# Side-chain replacements in a minibinder against a PadR-family regulator

The target was a PadR-family transcriptional regulator from Bacillota, possibly a single domain of the full protein.

Target sequence: MTFQIQSQILEFCVLSIVSKGDVYGYQLTQRLQEAMTLSESTLYPVLRRLSAGGYLSTYDKNFDGRNRRYYRLTPMGRARLQGDLKMWKEYVLGVEKIIGGDER

Starting 84-residue minibinder: MSLVERLERVARRVTRYARERGLEELAELGDSLQMAAEFLEEEGELPDGEFTEMALEFARRRIGEARSIEEAMELLERFLEENQ

Predicted starting complex, target first:
Amino acid sequence: MTFQIQSQILEFCVLSIVSKGDVYGYQLTQRLQEAMTLSESTLYPVLRRLSAGGYLSTYDKNFDGRNRRYYRLTPMGRARLQGDLKMWKEYVLGVEKIIGGDER
Amino acid sequence: MSLVERLERVARRVTRYARERGLEELAELGDSLQMAAEFLEEEGELPDGEFTEMALEFARRRIGEARSIEEAMELLERFLEENQ
């Protein structure tokens, strides 16, 4: 896997997580680290790109003096996610044909 | 005040200052500091060193040289006081 492929996969994963409910930065990091090896420094540029591109928006929520910055999926982000899911399914099917061996 | 409280306060003030003036890079530093505060609260420690270096690099370009998040916060606090 190249670095560019990993970055596109991270963007797709972030959009998918946020599509299931607004999350704050720490929450999002934890969800990704449960499924894959990654550093916080790898995730932050992805969040910045997705926010700057209009696929995510943010808002702050204060509770008992604590601030949390939540990420929310925009309509544009939802459309991008649908396309990404289709491309991912096609990619996985191709890889599975090569490595799975139980093909026919 | 605790380190988490100080970090959150600085992040919030930096973000507000930057957004009011359209300073995108400074707003990004505010975002970085907010994420660091969330990590420190939940884990008891700051995010990894590469994340810290990114935040310090943003601070160097805008405010002044800092070798730690704590030094960066001190510079930002002074900057905010002087530019209120």

The site on the target comprised helical residues (including Gly25, Tyr26, Glu40, Ser41, Tyr44 and Arg48), strand residues (notably Arg66, Asn67, Arg68 and Arg69) and loop residues such as Tyr24. All structures and binding changes came from computational prediction, and none was measured. Replacements were made in the binder, and each mutant was built from, and compared with, the best design so far.

## E24R + E28D

In binder helix 2, Glu24 had no stable partner, while Glu28 lay against target Arg48 and hydrogen-bonded through its backbone to target Tyr44. The predicted effect was positive, and both replacements were kept. Asp28 preserved these contacts, and Arg24 only grazed target Ala52, so the contacts did little to explain the gain.

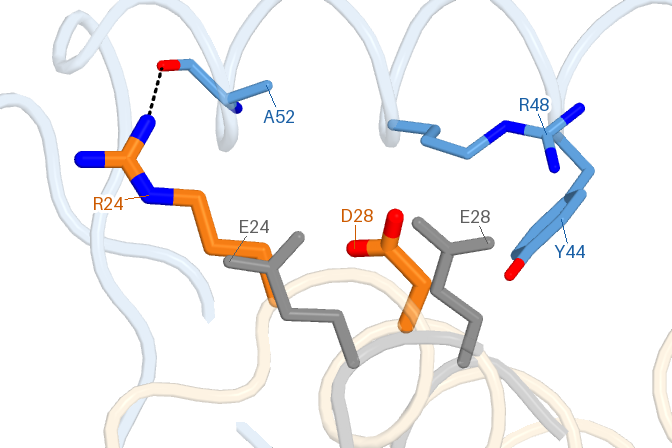
E24R and E28D, with old side chains in gray, new ones in orange, and target Tyr44, Arg48 and Ala52 in blue. These views use one predicted model apiece and draw its polar contacts as dashes; the description keeps to bonds found in a majority of the models.

## D31R + F39R

Also in helix 2, binder Asp31 formed a salt bridge with target Arg69, and Phe39 rested on target Tyr26, Thr29 and Glu40. This pair had a strongly negative predicted effect, leaving no reliable model of the complex. Repulsion from target Arg69, lost aromatic packing, or both may have been responsible.

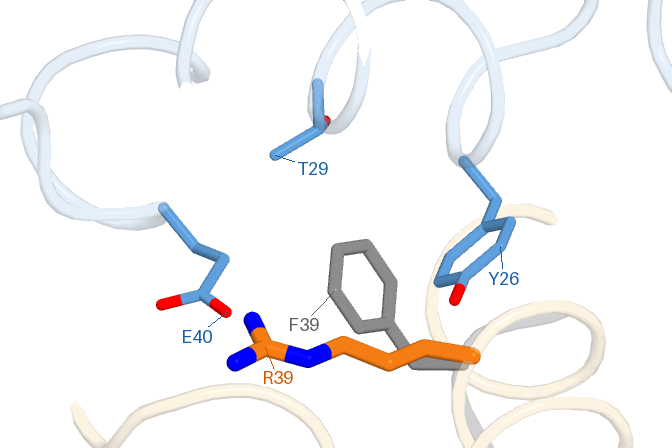
F39R laid onto the earlier design's pose, with target Tyr26, Thr29 and Glu40.

## G30Q + M35Y + E38I

Along helix 2, the backbone of binder Gly30 hydrogen-bonded to target Arg69, and Met35 covered target Gly25. Binder Glu38 touched target Tyr24 and Arg68 and hydrogen-bonded to the backbone of target Gly25, Tyr26 and Arg69. The predicted effect was strongly negative, and the binder could not be placed with confidence. Isoleucine cannot accept those hydrogen bonds, though added bulk at positions 30 and 35 may also have mattered.

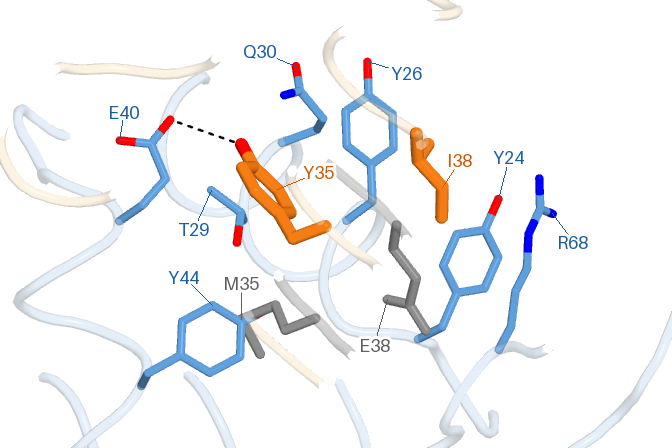
E38I and M35Y near target Tyr24, Tyr26, Tyr44 and Arg68.

## V4I + E43L

Binder Val4, in helix 1, touched target Arg66, while Glu43, in helix 2, packed against and hydrogen-bonded to target Tyr26. The mutant was dropped after a negative predicted effect. Both new residues kept the packing, but Leu43 could not form the hydrogen bond, a plausible cause that was not tested separately.

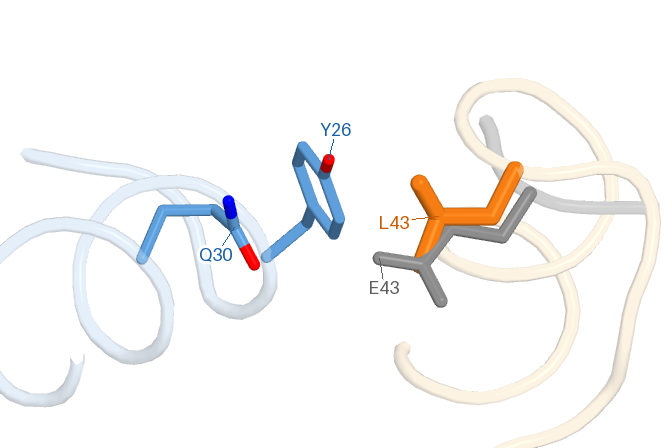
E43L beside target Tyr26 and Gln30.

## Q34M + F51Q

Binder Gln34, in helix 2, lay across target Asn67 and Arg69, hydrogen-bonding to the former's side chain and backbone. In helix 3, binder Phe51 covered target Ser41 and Tyr44. Replacing both had a large negative predicted effect, and no dependable binding mode emerged. The loss of either the amide's hydrogen bonds or the ring's nonpolar surface could account for this.

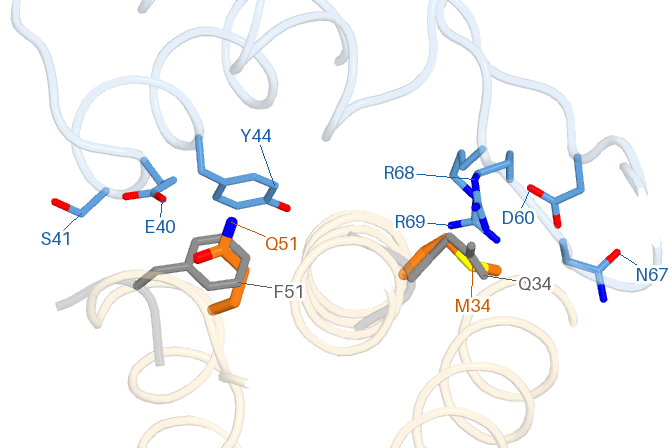
Q34M and F51Q with target Ser41, Tyr44, Asn67 and Arg69.

## E42F

Binder Glu42, in helix 2, hydrogen-bonded to target Tyr24, touched target Tyr26 and paired with target Arg68. Phenylalanine had a positive predicted effect and was carried forward. Its ring packed against all of these residues, although binder Asp48 lost a hydrogen bond to the backbone of target Glu40. Tyrosine rings and an arginine can accommodate an aromatic neighbor, which may have offset the lost polar contacts.

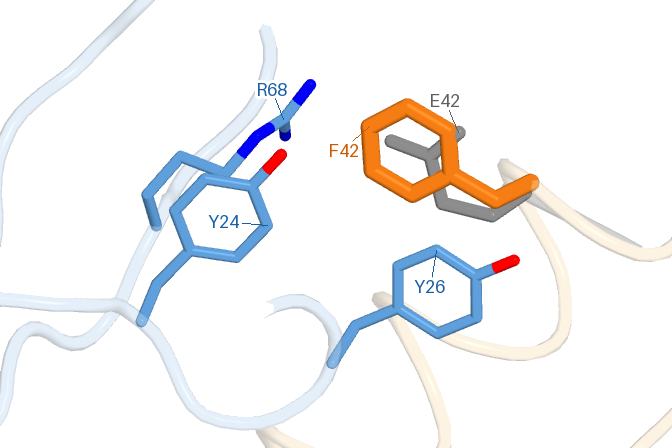
E42F among target Tyr24, Tyr26 and Arg68.

## D31G

This replacement removed the binder side chain that paired with target Arg69. For binding, the predicted effect was negative. Gly31 only brushed target Tyr44 and Arg69, and binder Glu8 lost its salt bridge to target Arg66. The acid probably helped by balancing the charge of target Arg69, and glycine may also have loosened the helix.

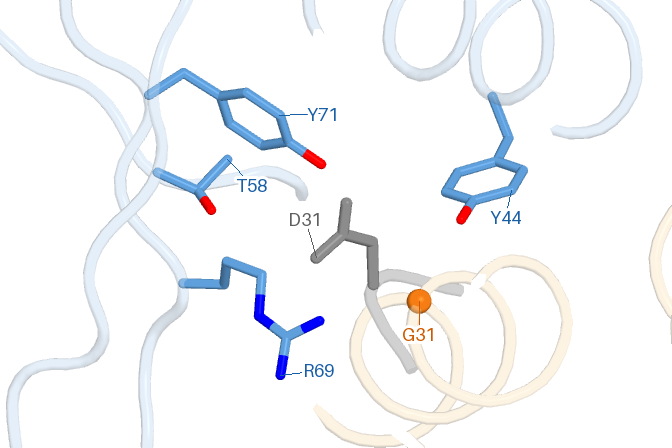
D31G near target Tyr44, Thr58, Arg69 and Tyr71.

## E43R

The charge was reversed at binder Glu43, which packed against and hydrogen-bonded to target Tyr26. The predicted effect was neutral, so glutamate stayed. Arg43 retained both interactions, added hydrogen bonds to target Gln30 and Gln33, and formed a salt bridge with target Glu40. Such additions may be worth little when water competes for them.

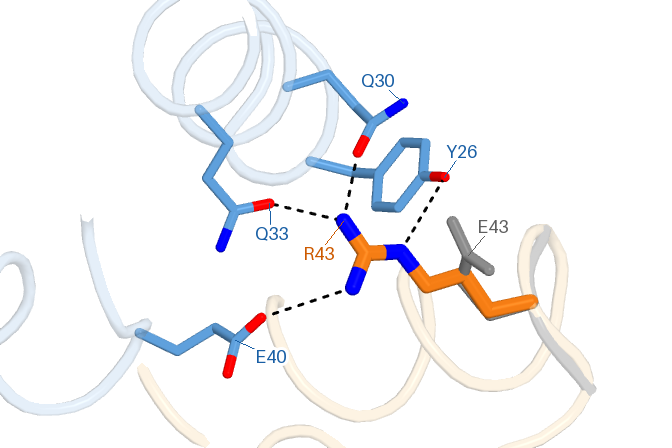
E43R with target Tyr26, Gln30, Gln33 and Glu40.

## E5Y + E8H + E38Y

In helix 1, binder Glu5 and Glu8 formed salt bridges with target Arg66, and Glu8 also hydrogen-bonded to the backbone of target Asn67. Binder Glu38 gripped the backbone of target Gly25, Tyr26 and Arg69. Together the replacements had a strongly negative predicted effect, and the binder's position became uncertain. Stripping acids from a face opposite several arginines was a likely cause.

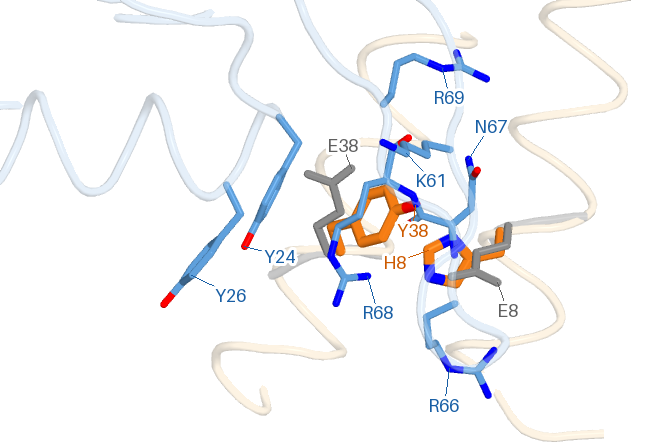
E38Y and E8H laid onto the earlier design's pose, with target Tyr24, Tyr26, Arg66, Asn67 and Arg69.

## S32A + E43D + E50R

Binder Ser32, in helix 2, scarcely reached target Tyr44; Glu43 hydrogen-bonded to target Tyr26; and Glu50, in helix 3, touched target Ser41. With a positive predicted effect, this mutant became the best design so far. Ala32 settled against target Tyr44, while Asp43 and Arg50 kept their predecessors' contacts. Alanine's nonpolar, helix-favoring character may have helped, as may a positive charge near target Glu40, but no replacement was isolated.

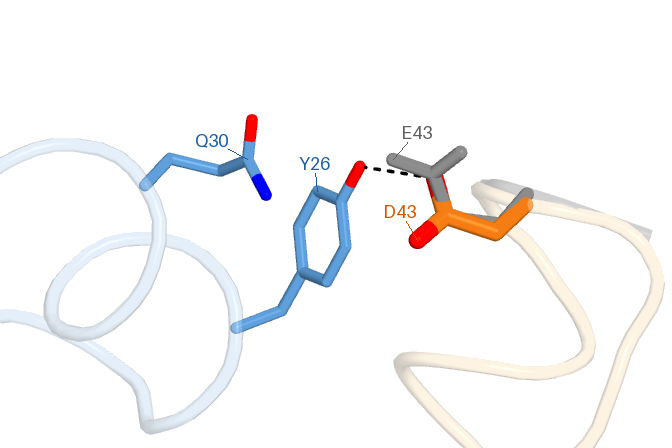
E43D beside target Tyr26 and Gln30.

## A32W + Q34I + E41D

In helix 2, binder Ala32 met target Tyr44, Gln34 hydrogen-bonded to target Asn67, and Glu41 touched target Arg66 while pairing with target Arg68. The predicted effect proved strongly negative. Trp32 still met target Tyr44, but Ile34 lost target Asn67, and Asp41 paired with target Arg66 instead. Binder Glu8 lost its salt bridge and binder Thr15 left target Arg69, suggesting a broadly disturbed fit along the strand.

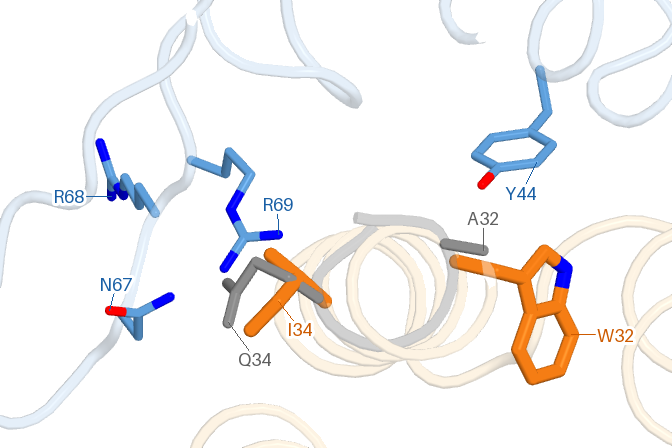
Q34I and A32W with target Tyr44, Asn67, Arg68 and Arg69.

## T15E + G30L

Binder Thr15, in helix 1, and the backbone of Gly30 both hydrogen-bonded to target Arg69. A large negative predicted effect followed their replacement. Glu15 sat near the like-charged target Asp60, and Leu30 touched target Arg69 without the hydrogen bond. Repulsion and crowding around that arginine were both plausible causes.

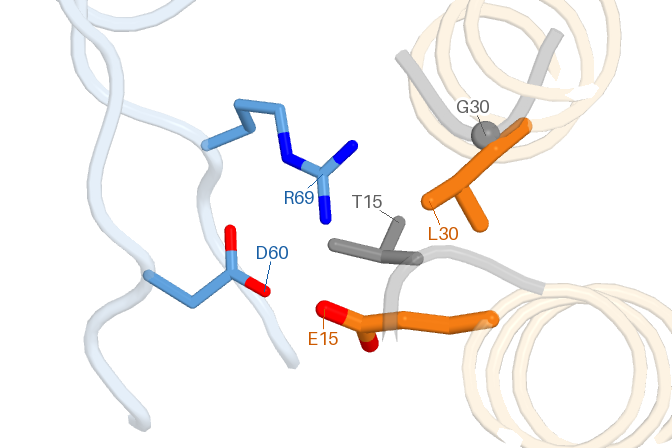
T15E and G30L near target Asp60 and Arg69.

## Q34E + F42L

Binder Gln34 hydrogen-bonded to the side chain and backbone of target Asn67, and Phe42 contacted target Tyr24, Tyr26 and Arg68. Here the predicted effect was strongly negative. Glu34 kept the side-chain bond but lost the backbone one, perhaps because a carboxylate cannot donate a hydrogen. Leu42 reached only target Tyr26, and either loss could have contributed.

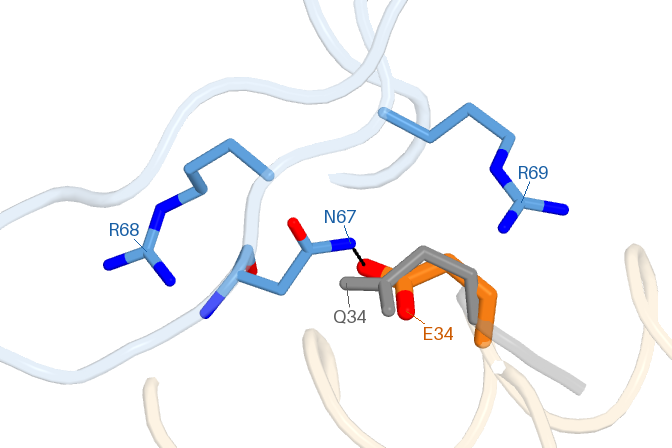
Q34E beside target Asn67, Arg68 and Arg69.

## F39M + F42E

Binder Phe39 lay on target Tyr26, Thr29 and Glu40, and Phe42 on target Tyr24, Tyr26 and Arg68. Exchanging both rings had a negligible predicted effect, and the phenylalanines were retained. Met39 touched only target Glu40, while Glu42 touched target Tyr26 and regained the salt bridge to target Arg68. Neither ring appeared essential, and the contacts did not explain why the earlier advantage of Phe42 was not evident here.

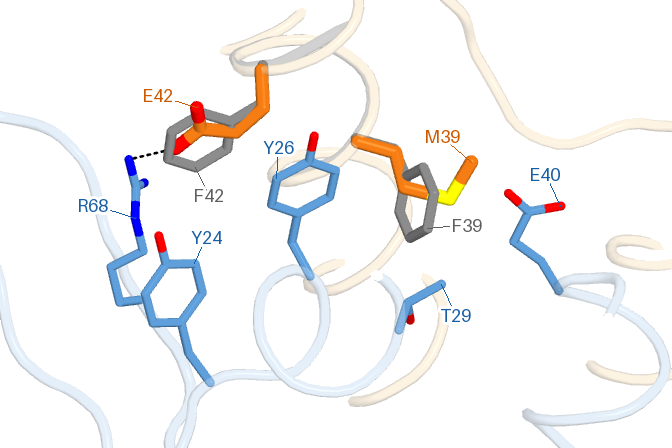
F42E and F39M with target Tyr24, Tyr26, Thr29, Glu40 and Arg68.

## A11W + F51T

Binder Ala11, in helix 1, was just within reach of target Arg69, and Phe51 covered target Glu40, Ser41 and Tyr44. The mutant showed a strongly negative predicted effect. Trp11 lay against target Asn67, Thr51 had no lasting partner, and binder Glu5 and Glu8 lost their salt bridges to target Arg66. Tryptophan may have displaced helix 1, while threonine was probably too small to replace the ring.

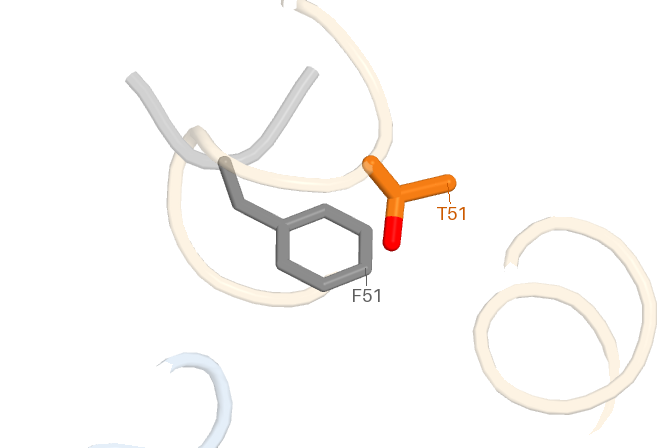
F51T, with the old binder laid onto the new pose and no target residue close enough to be drawn.

## E8D

Binder Glu8 packed against target Arg66 and Asn67, pairing with the former and hydrogen-bonding to the latter's backbone. Shortening it had a negative predicted effect. Asp8 kept the hydrogen bond but not the salt bridge, and binder Val4 lost touch with target Arg66. Reach apparently mattered as well as charge.

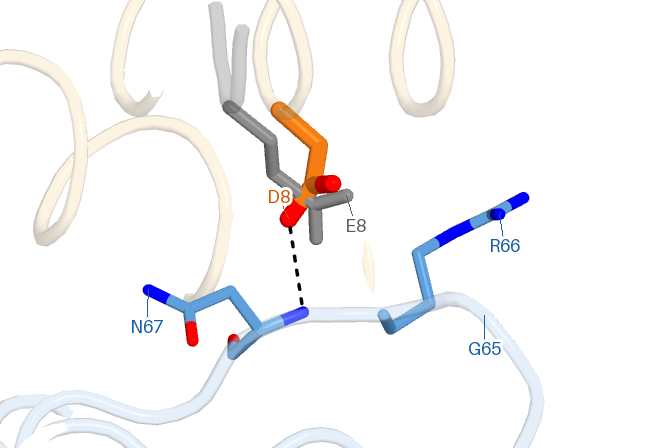
E8D beside target Gly65, Arg66 and Asn67.

## A11D

An acid replaced binder Ala11, which had only slight contact with target Arg69. The predicted effect was negative. Asp11 formed a salt bridge with that arginine, but binder Thr15 no longer packed against it. The new pairing may have disturbed an arginine already served by binder Asp31, and aspartate is less suited to a helix than alanine.

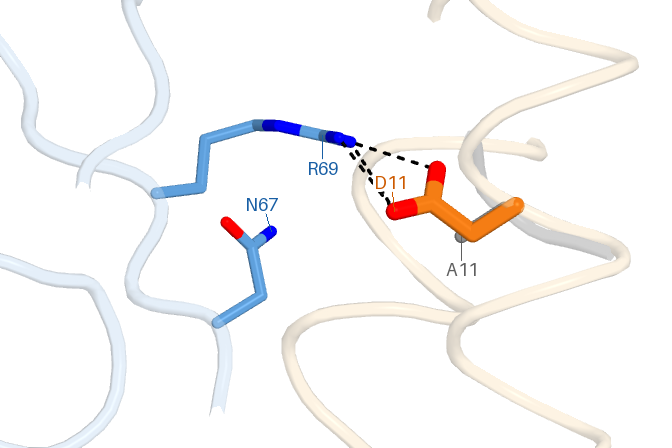
A11D near target Asn67 and Arg69.

## E38I

Binder Glu38, which touched target Tyr24 and hydrogen-bonded to the backbone of target Gly25, Tyr26 and Arg69, was replaced on its own. The predicted effect was large and negative, with no trustworthy placement of the binder. This replacement therefore sufficed to disrupt the modelled complex, probably by leaving target backbone NH groups without an acceptor.

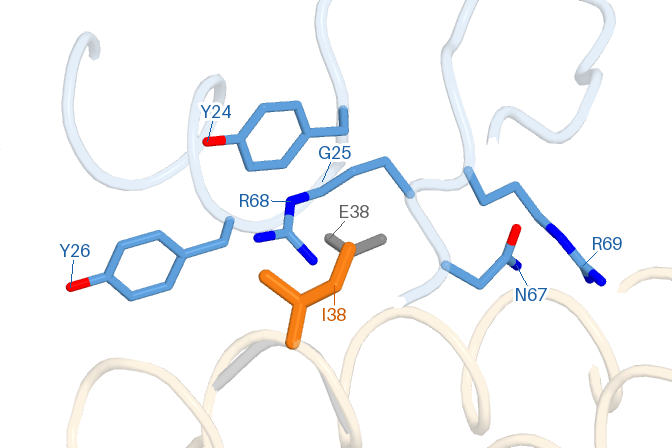
E38I laid onto the earlier design's pose, with target Tyr24, Gly25, Tyr26 and Arg69.

## E38L + R50E

Leucine replaced binder Glu38 at the same stretch of target backbone, and binder Arg50, which touched target Ser41, reverted to glutamate. A strongly negative predicted effect resulted, and the binding mode was unresolved. Earlier designs had bound in the models with Glu50, so the missing carboxylate at position 38 was the likelier cause.

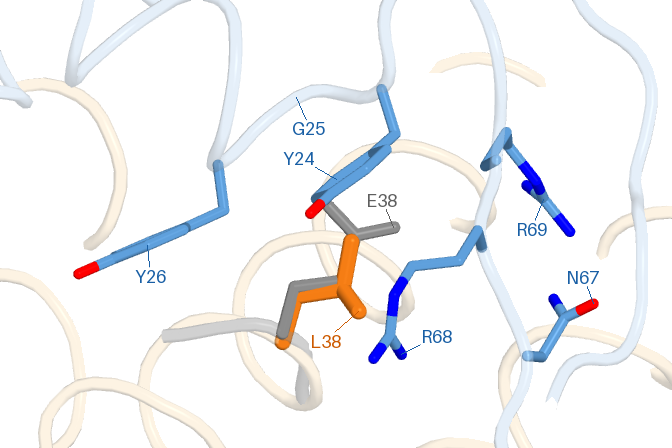
E38L laid onto the earlier design's pose, with target Tyr24, Gly25, Tyr26 and Arg69.

## E24R + E28D + S32A + E42F + E43D + E50R: the final design

The best design overall carried these replacements. Its interface was modelled with confidence, and the predicted effect on binding, relative to the start, was strongly positive.

Final sequence: MSLVERLERVARRVTRYARERGLRELADLGDALQMAAEFLEFDGELPDGRFTEMALEFARRRIGEARSIEEAMELLERFLEENQ

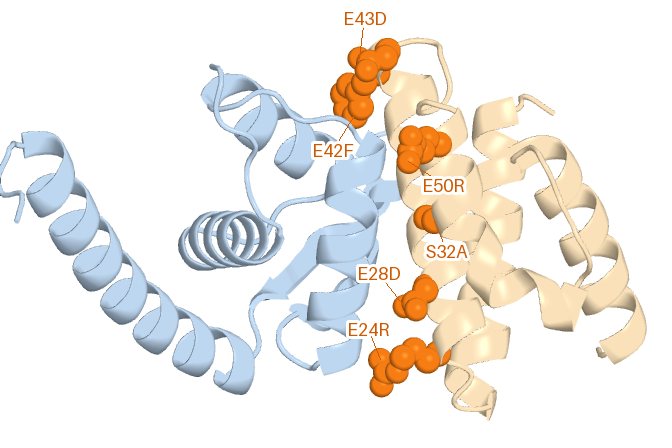
The final complex, with the target in pale blue, the binder in pale orange and side chains that differ from the start as orange spheres.

## What the target wants from a binder

The predictions favored an interface centered on binder helix 2, with glutamate at position 38 accepting hydrogen bonds from the target backbone. Acids facing the target's arginines were also preferred: the binder's full-length Glu8 at target Arg66, and its Asp31 at target Arg69. On evidence from combined replacements only, the models favored binder Gln34 against target Asn67, Phe51 over target Ser41 and Tyr44, and compact residues at positions 15, 30 and 32.

There was more latitude around target Tyr26. Binder position 42 favored phenylalanine, although glutamate was comparable alongside Met39, and position 43 accepted either charge when the hydrogen bond to that tyrosine survived.

The predictions argued against nonpolar or aromatic residues at binder position 38, removing or shortening the acids at positions 31 and 8, and replacing Ala11 with an acid or, less certainly, a bulky ring. An extra salt bridge did not by itself improve predicted binding.